Q: The target is an N-acetyltransferase from Neiella, possibly a single domain of it.

Target sequence: MELEICAISAADTLAVRLPVLRPGRPAASAVFDGDQEPSTIHLGAVVADEIVAVVSLMKTPMVEQIDQVAYQLRGMATQPQWQGQGLGRQLLSACTDAVDQVKGDIIWCNARAHVVGFYRAAGYQAIGAPFHIVDVGQHQKMFLPLP

Starting minibinder: NEREELEEAVALVREILEKYRGEKEDVRAEVLRPKPGETAKQYFDRAGDLLYENGMTEAAAAVYRLESRIYD

Predicted structure:
């Protein structure tokens, strides 16, 4: 099965964001603030011409290092039948390449507690204390400095 | 606290709806009235969806984008 990771449009992200992150809700509910900014990068994992996993990178300062050029990783989602096959790891690697290409210094995210290990295995480091978001759960800010 | 977060969420949605004053006032009144025990996130979800279902799609989109800045 051939896998390709490539830049996609904001509209293309909805094919995965909506069923995975916003099931049963209007398509508009899966559109994020910042989706149309020129600096925003959307990546998709494509198999047999179908987008099966997505992630977005939005140029957003990380307050702990406000002088660095930072991209916030948001909206990482993989269709259920493709989960557990390493697609998330491949998307993270592509995020690193994409941010490096635009001379970014940092990638960061607010990781759910249960996936902190996934980011740590990719070289991300925890910063700050864990925090709780009501109805979403425990989070840990994670970041990856780029050379 | 959760009560303050909910009050803040309602105030933010009220700000968005100022652009739609005079339009579908019964829907706007319902949107601005949180339900007992509702969290801020539950409120944003319901408010956006209620606006969308009643044809106020531009207002709904604004609420969804605001929600995404906070929770996504």
């Amino acid at each position: 099965m051939e896998l390709e990771i490539c830049a996609i449009s904001a509209a293309d992200t909805l094919a995965v964001r909506l069923p995975v992150l916003r099931p049963g809700r209007p398509a508009a509910s899966a559109v994020f603030d910042g989706d149309q900014e020129p600096s925003t990068i959307h990546l998709g994992a494509v198999v047999a011409d179908e987008i099966v996993a997505v992630v977005s990178l939005m140029k957003t300062p990380m307050v702990e290092q406000i002088d660095q050029v930072a991209y916030q990783l948001r909206g990482m989602a993989t269709q259920p039948q493709w989960q557990g096959q390493g697609l998330g790891r491949q998307l993270l690697s592509a995020c690193t390449d994409a941010v490096d290409q635009v001379k970014g210094d940092i990638i960061w995210c607010n990781a759910r507690a249960h996936v902190v290990g996934f980011y740590r295995a990719a070289g991300y480091q925890a910063i700050g204390a864990p925090f709780h978001i009501v109805d979403v759960g425990q989070h840990q800010k994670m970041f990856l400095p780029l050379p | 606290n959760e009560r303050e977060e909910l009050e803040e969420a309602v105030a933010l949605v009220r700000e968005i709806l100022e652009k739609y004053r005079g339009e579908k006032e019964d829907v706007r009144a319902e949107v601005l009235r949180p339900k007992p025990g509702e969290t801020a996130k539950q409120y944003f979800d319901r408010a956006g969806d209620l606006l969308y279902e009643n044809g106020m799609t531009e207002a709904a989109a604004a609420v969804y984008r605001l929600e995404s800045r906070i929770y996504d």

A: All structures and binding outcomes here are computer predictions, not measurements.

Q: What would you expect Y71F, in the binder's fourth helix, to do to binding?

A: Probably weaken it. Y71 rests against the target's I133, and the variant has no reliable pose. Phenylalanine keeps the ring, so the hydroxyl seems to matter, though that contact doesn't show why.

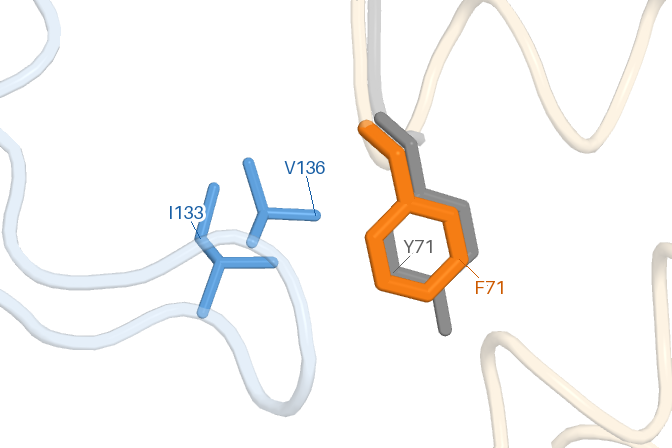
Y71F beside the target's I133 and V136, with the old side chain gray, the new one orange and target residues blue. Throughout, dashed lines are the polar contacts of just the one model drawn; some don't hold up in repeat predictions, and the text doesn't count them.

Q: Following Q42E and R69K, how does the binder compare with the baseline?

A: It is predicted to bind worse. In helix 3, E42 puts a negative charge near the target's D135, which glutamine only grazed. In helix 4, K69 loses arginine's salt bridge to the target's D33. Either could be responsible.

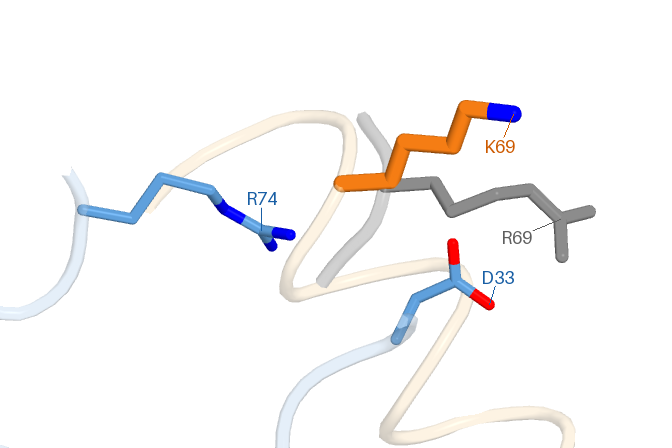
R69K with the target's D33 and R74.

Q: Consider E2Q with Y64R. Do they raise, lower or preserve binding?

A: They sharply lower predicted binding, leaving no dependable pose. E2, in helix 1, lay against the target's V134, and Y64, in helix 4, covered its A28 and S29. Arginine may suit those small residues poorly, but the two mutations can't be separated.

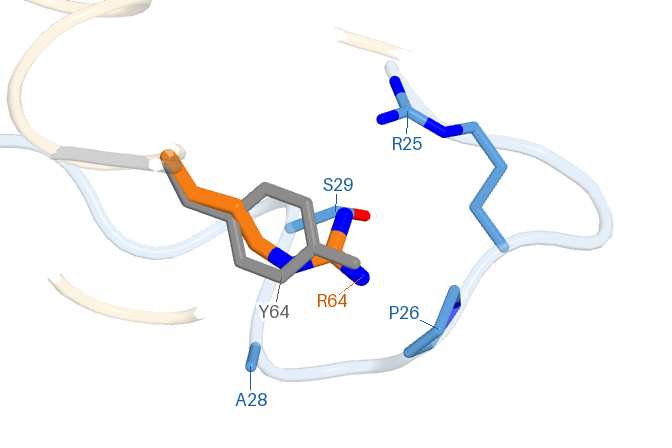
Y64R laid onto the earlier design's pose, near the target's R25, P26, A28 and S29.

Q: What should Y64L with R69I do?

A: Probably weaken binding greatly, and the model cannot place the binder with confidence. The pair removes both the ring over the target's A28 and S29 and the charge that paired with its D33.

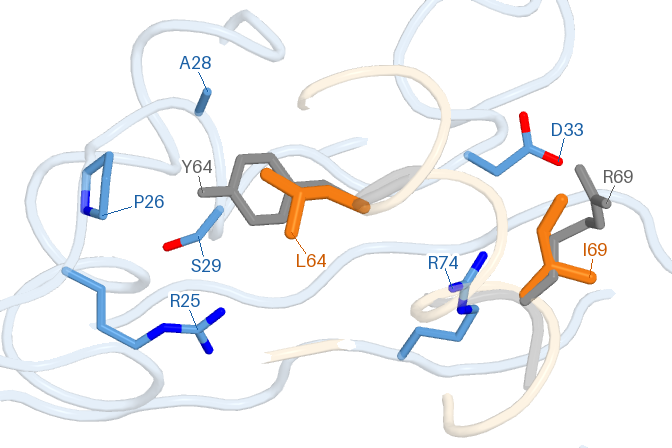
Y64L and R69I laid onto the earlier design's pose, with target residues including A28, S29 and D33.

Q: How does the binder compare after E2I and D49W?

A: It is predicted to bind far worse, with no trustworthy pose. D49, in helix 3, formed a salt bridge with the target's R25, which bulky, neutral tryptophan cannot do. Changing E2's contact with the target's V134 may also contribute.

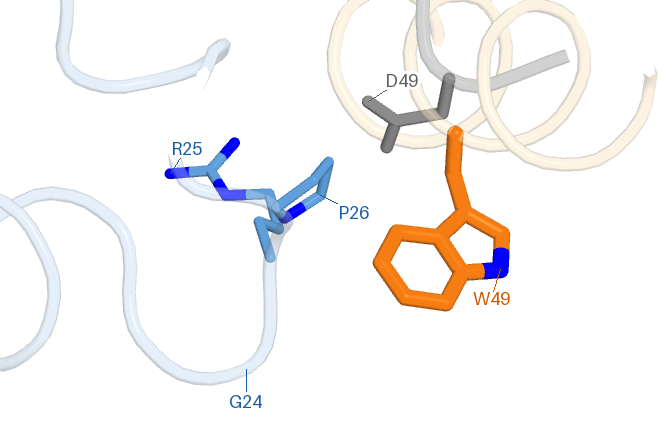
D49W with the target's G24, R25 and P26.

Q: Does D72K, at the binder's C-terminus, raise, lower or preserve binding?

A: It lowers predicted binding greatly, and the pose becomes uncertain. D72 paired with the target's R22, touched its F32 and made a backbone hydrogen bond to its R74. Lysine plausibly brings repulsion beside those arginines.

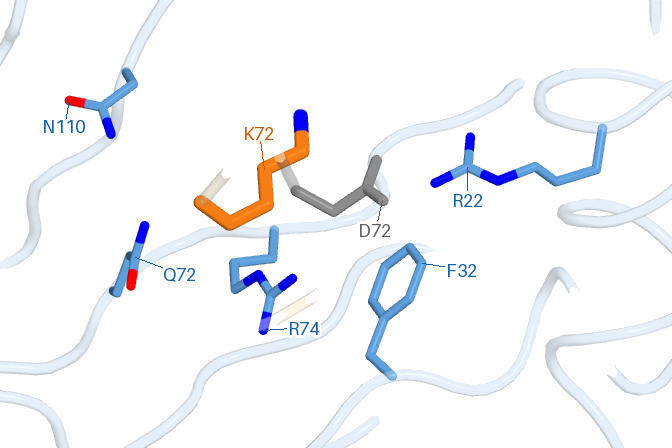
D72K with target residues including R22, F32 and R74.

Q: What would you expect from R69Y?

A: Probably much weaker binding, with no convincing pose. Tyrosine cannot replace arginine's salt bridge to the target's D33. Together with the lysine and isoleucine variants, this suggests a need for arginine's long reach and charged tip.

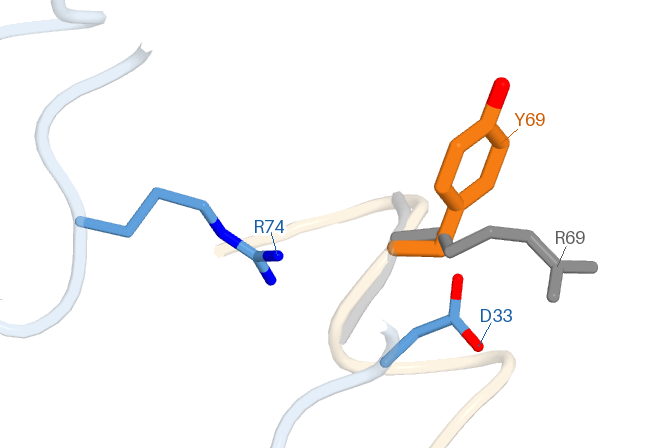
R69Y with the target's D33 and R74.

Q: Following D45E, in helix 3, how does the binder compare?

A: It is predicted to bind better, and this becomes the baseline. The longer E45 still lies against the target's R25 but gives up aspartate's salt bridge, while the binder's E67 gains one to that arginine. The binder's D49 and Y52 also pick up the target's P26 and A28, respectively. The benefit may come from this wider rearrangement.

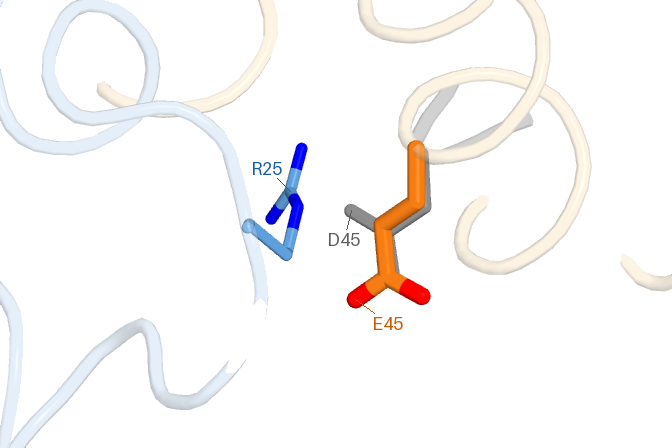
D45E with the target's R25.

Q: Consider Y64H. Does it raise, lower or preserve binding?

A: It lowers it steeply in the prediction, and no reliable pose emerges. Histidine's smaller, more polar ring apparently cannot stand in for tyrosine over the target's A28 and S29.

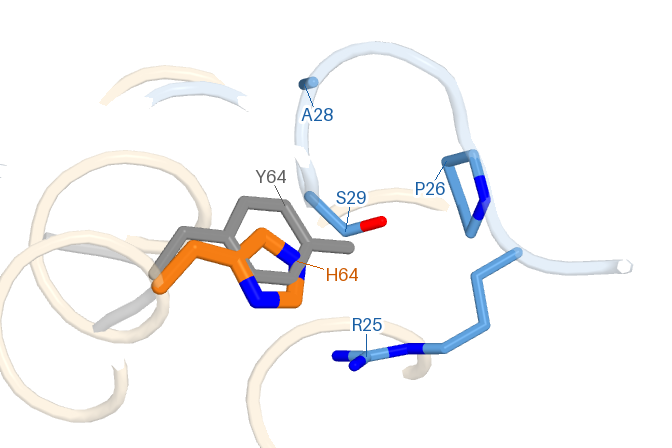
Y64H laid onto the earlier design's pose, near the target's R25, P26, A28 and S29.

Q: What is D72I likely to do?

A: Probably weaken binding. Isoleucine keeps contact with the target's F32 but loses the salt bridge to R22 and the backbone hydrogen bond to R74. Hydrophobic contact alone seems insufficient here.

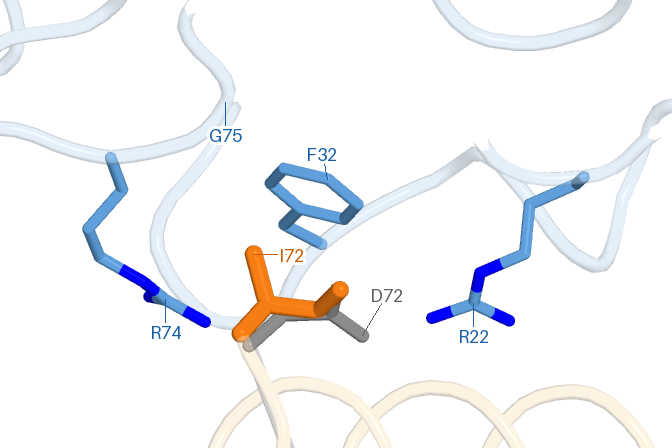
D72I with the target's R22, F32, R74 and G75.

Q: How does D72W compare with the baseline?

A: It is predicted to bind worse. Tryptophan spreads across the target's L21, R22 and F32 and keeps the backbone bond to R74, but forms no salt bridge. Every replacement tried here removes the negative charge, which points to that as the important feature.

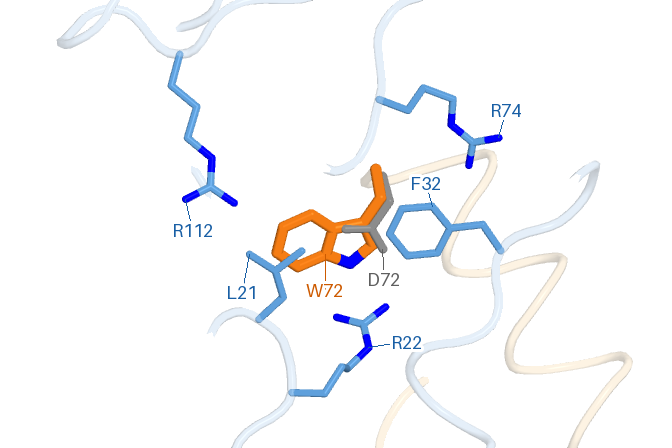
D72W with target residues including L21, R22, F32 and R74.

Q: Do A62E and R65K, both in helix 4, raise, lower or preserve binding?

A: They raise predicted binding, and both join E45 in the baseline. Position 62 has no lasting target contact either way, and K65 leans on the target's D33 as arginine did. These contacts don't explain the gain or assign it to either mutation.

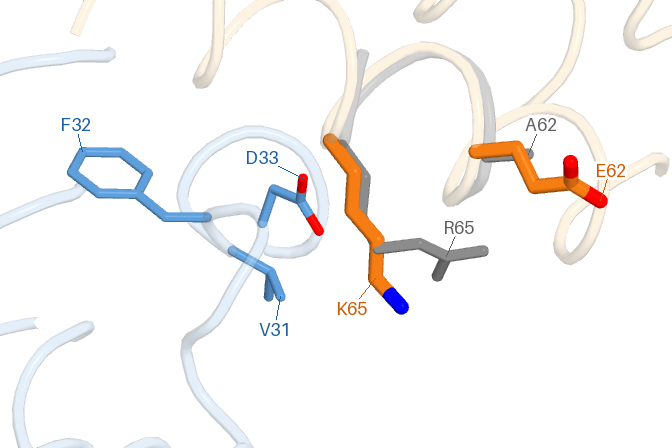
R65K and A62E, with the target's V31, F32 and D33.

Q: What would you expect E45L to do?

A: Probably weaken binding substantially. Leucine still touches the target's R25, but the binder's E67 loses its bridge to that arginine and Y52 leaves the target's A28. The binder's K41 also parts from the target's D135 and sits near the like charge of R22. An acid at 45 may help organize this positive patch even without a salt bridge of its own.

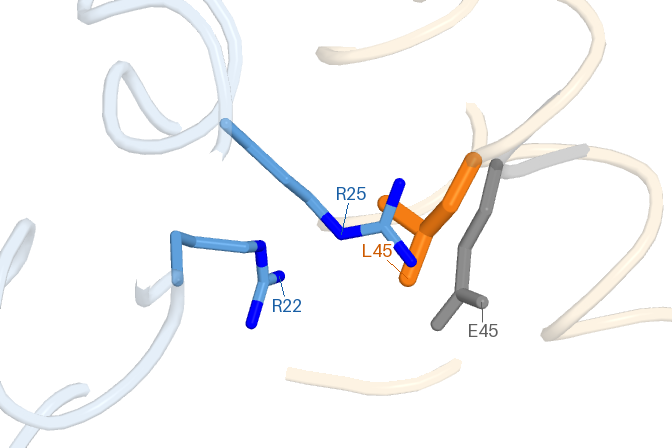
E45L with the target's R22 and R25.

Q: Following D49N, how does the binder compare?

A: It is predicted to bind far worse. Asparagine is similar in size but neutral, and only brushes the target's R25 and P26. The binder's E45 now bridges to R25 and its S68 hydrogen-bonds to the target's R22. However, its E67 loses a bridge to R22, and its E2 and Y52 lose the target's V134 and A28.

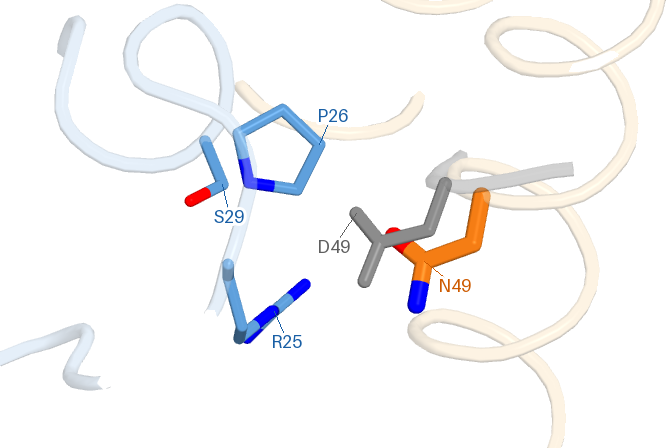
D49N with the target's R25, P26 and S29.

Q: Does D49Q raise, lower or preserve binding?

A: It lowers predicted binding markedly, with no settled pose. Glutamine, like asparagine, can donate and accept hydrogen bonds but has no charge to offer the target's R25. That salt bridge looks central.

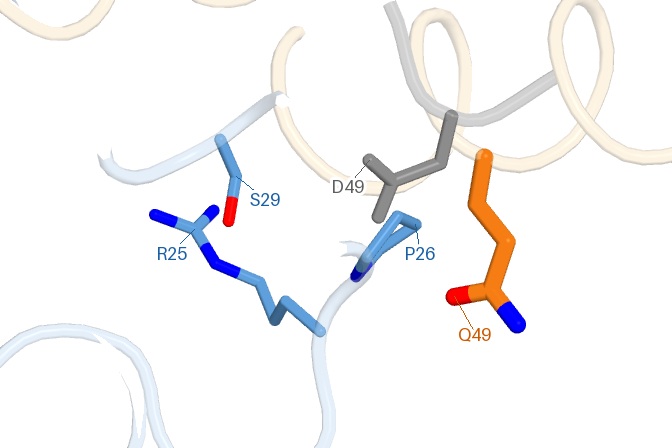
D49Q with the target's R25, P26 and S29.

Q: What should K41Y with E53A, both in helix 3, do?

A: Probably weaken binding. Tyrosine keeps lysine's contacts with the target's D135 and V136, but lacks a positive charge to complement the aspartate. Position 53 has no steady contact before or after. The binder's T39, E67 and Y71 lose interactions with the target's D135, R22 and V136, respectively, although E45 gains a bridge to R25. Neither mutation is tested alone.

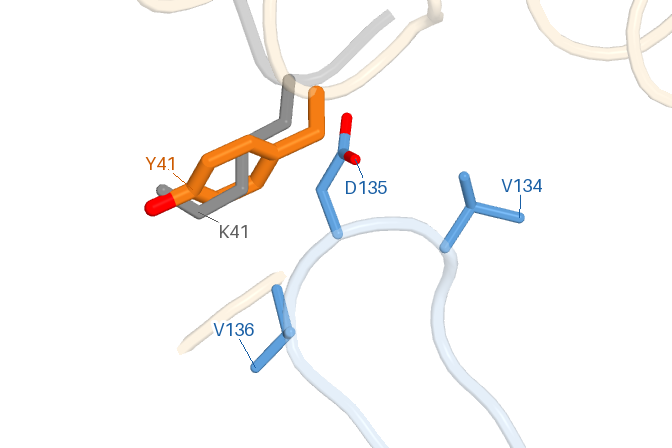
K41Y with the target's V134, D135 and V136.

Q: How does the binder compare after Y52H and E53K, also in helix 3?

A: It is predicted to bind better, and both mutations enter the baseline. H52 keeps tyrosine's contact with the target's P26 but loses A28, and the binder's Y71 loses the target's V136. K53 makes no steady contact. The contacts don't account for the improvement, and either mutation could supply it.

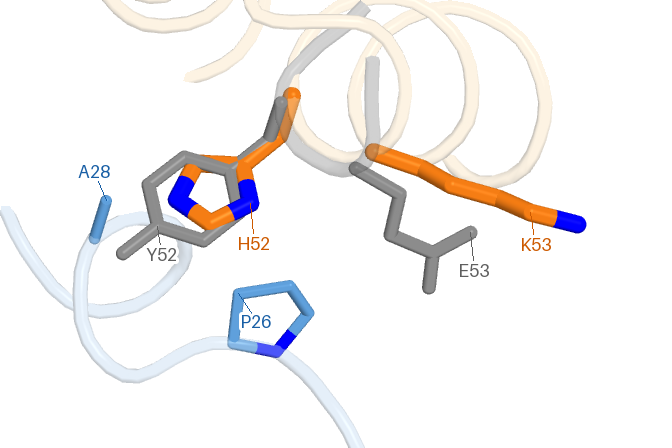
Y52H and E53K, with the target's P26 and A28.

Q: Consider Y64F. Does it raise, lower or preserve binding?

A: It lowers predicted binding greatly. Phenylalanine still covers the target's A28 and S29, but the binder's E67 loses its bridge to the target's R22. Only the hydroxyl is removed, so it seems important, perhaps for holding the surrounding polar groups in place.

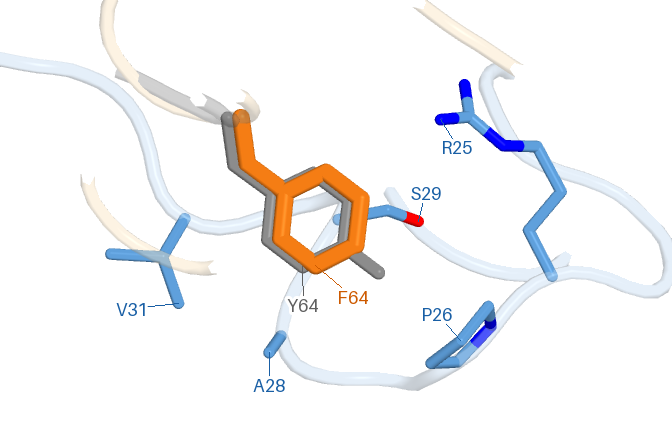
Y64F with target residues including A28 and S29.

Q: What would you expect from K65R with E67Q, in helix 4?

A: Probably much weaker binding. R65 keeps the contact with the target's D33, but neutral Q67 hardly reaches R22 and R25, both of which glutamate bridged. The binder's E45 gains a bridge to R25, while D49 loses the target's P26. The missing charge is a plausible cause, though R65 also undoes half of an earlier favorable pair.

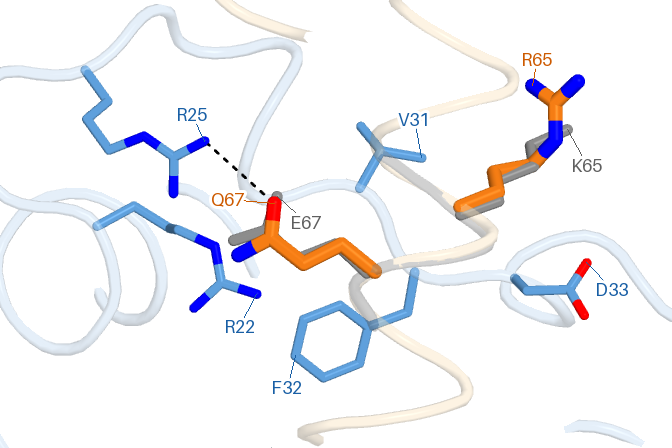
K65R and E67Q, with target residues including R22, R25 and D33.

Q: Which design is best overall?

A: The one carrying D45E, Y52H, E53K, A62E and R65K. It is predicted to bind far better than the starting design, and its interface is modelled with confidence.

Final sequence: NEREELEEAVALVREILEKYRGEKEDVRAEVLRPKPGETAKQYFERAGDLLHKNGMTEAAAEVYKLESRIYD

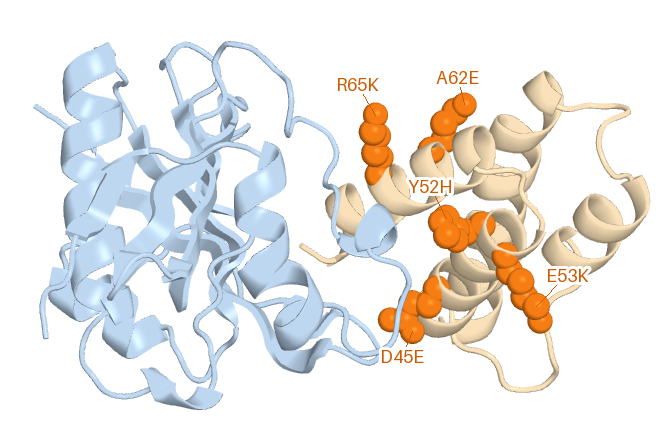
The final complex, with the target pale blue, the binder pale orange and side chains that differ from the start as orange spheres.

Q: What does this target want from a binder?

A: The predictions favor acidic side chains around the target's R22 and R25. The binder's D49 pairs with R25, D72 with R22 and E67 with both, while glutamate is the best residue tried at 45. On the other side, they favor arginine at 69 against the target's D33, with K65 alongside.

They also favor tyrosine at 64, over the target's A28 and S29, and at 71, against its I133. The binder's H52 covers the target's P26, and E2, T39 and K41 meet the stretch from V134 to V136. S68, never varied, touches the target's F32 and hydrogen-bonds to D33 and R74.

The changes to avoid are neutralizing or reversing the acids that face the arginines, trading a salt bridge for hydrophobic bulk, and removing the hydroxyl from Y64 or Y71.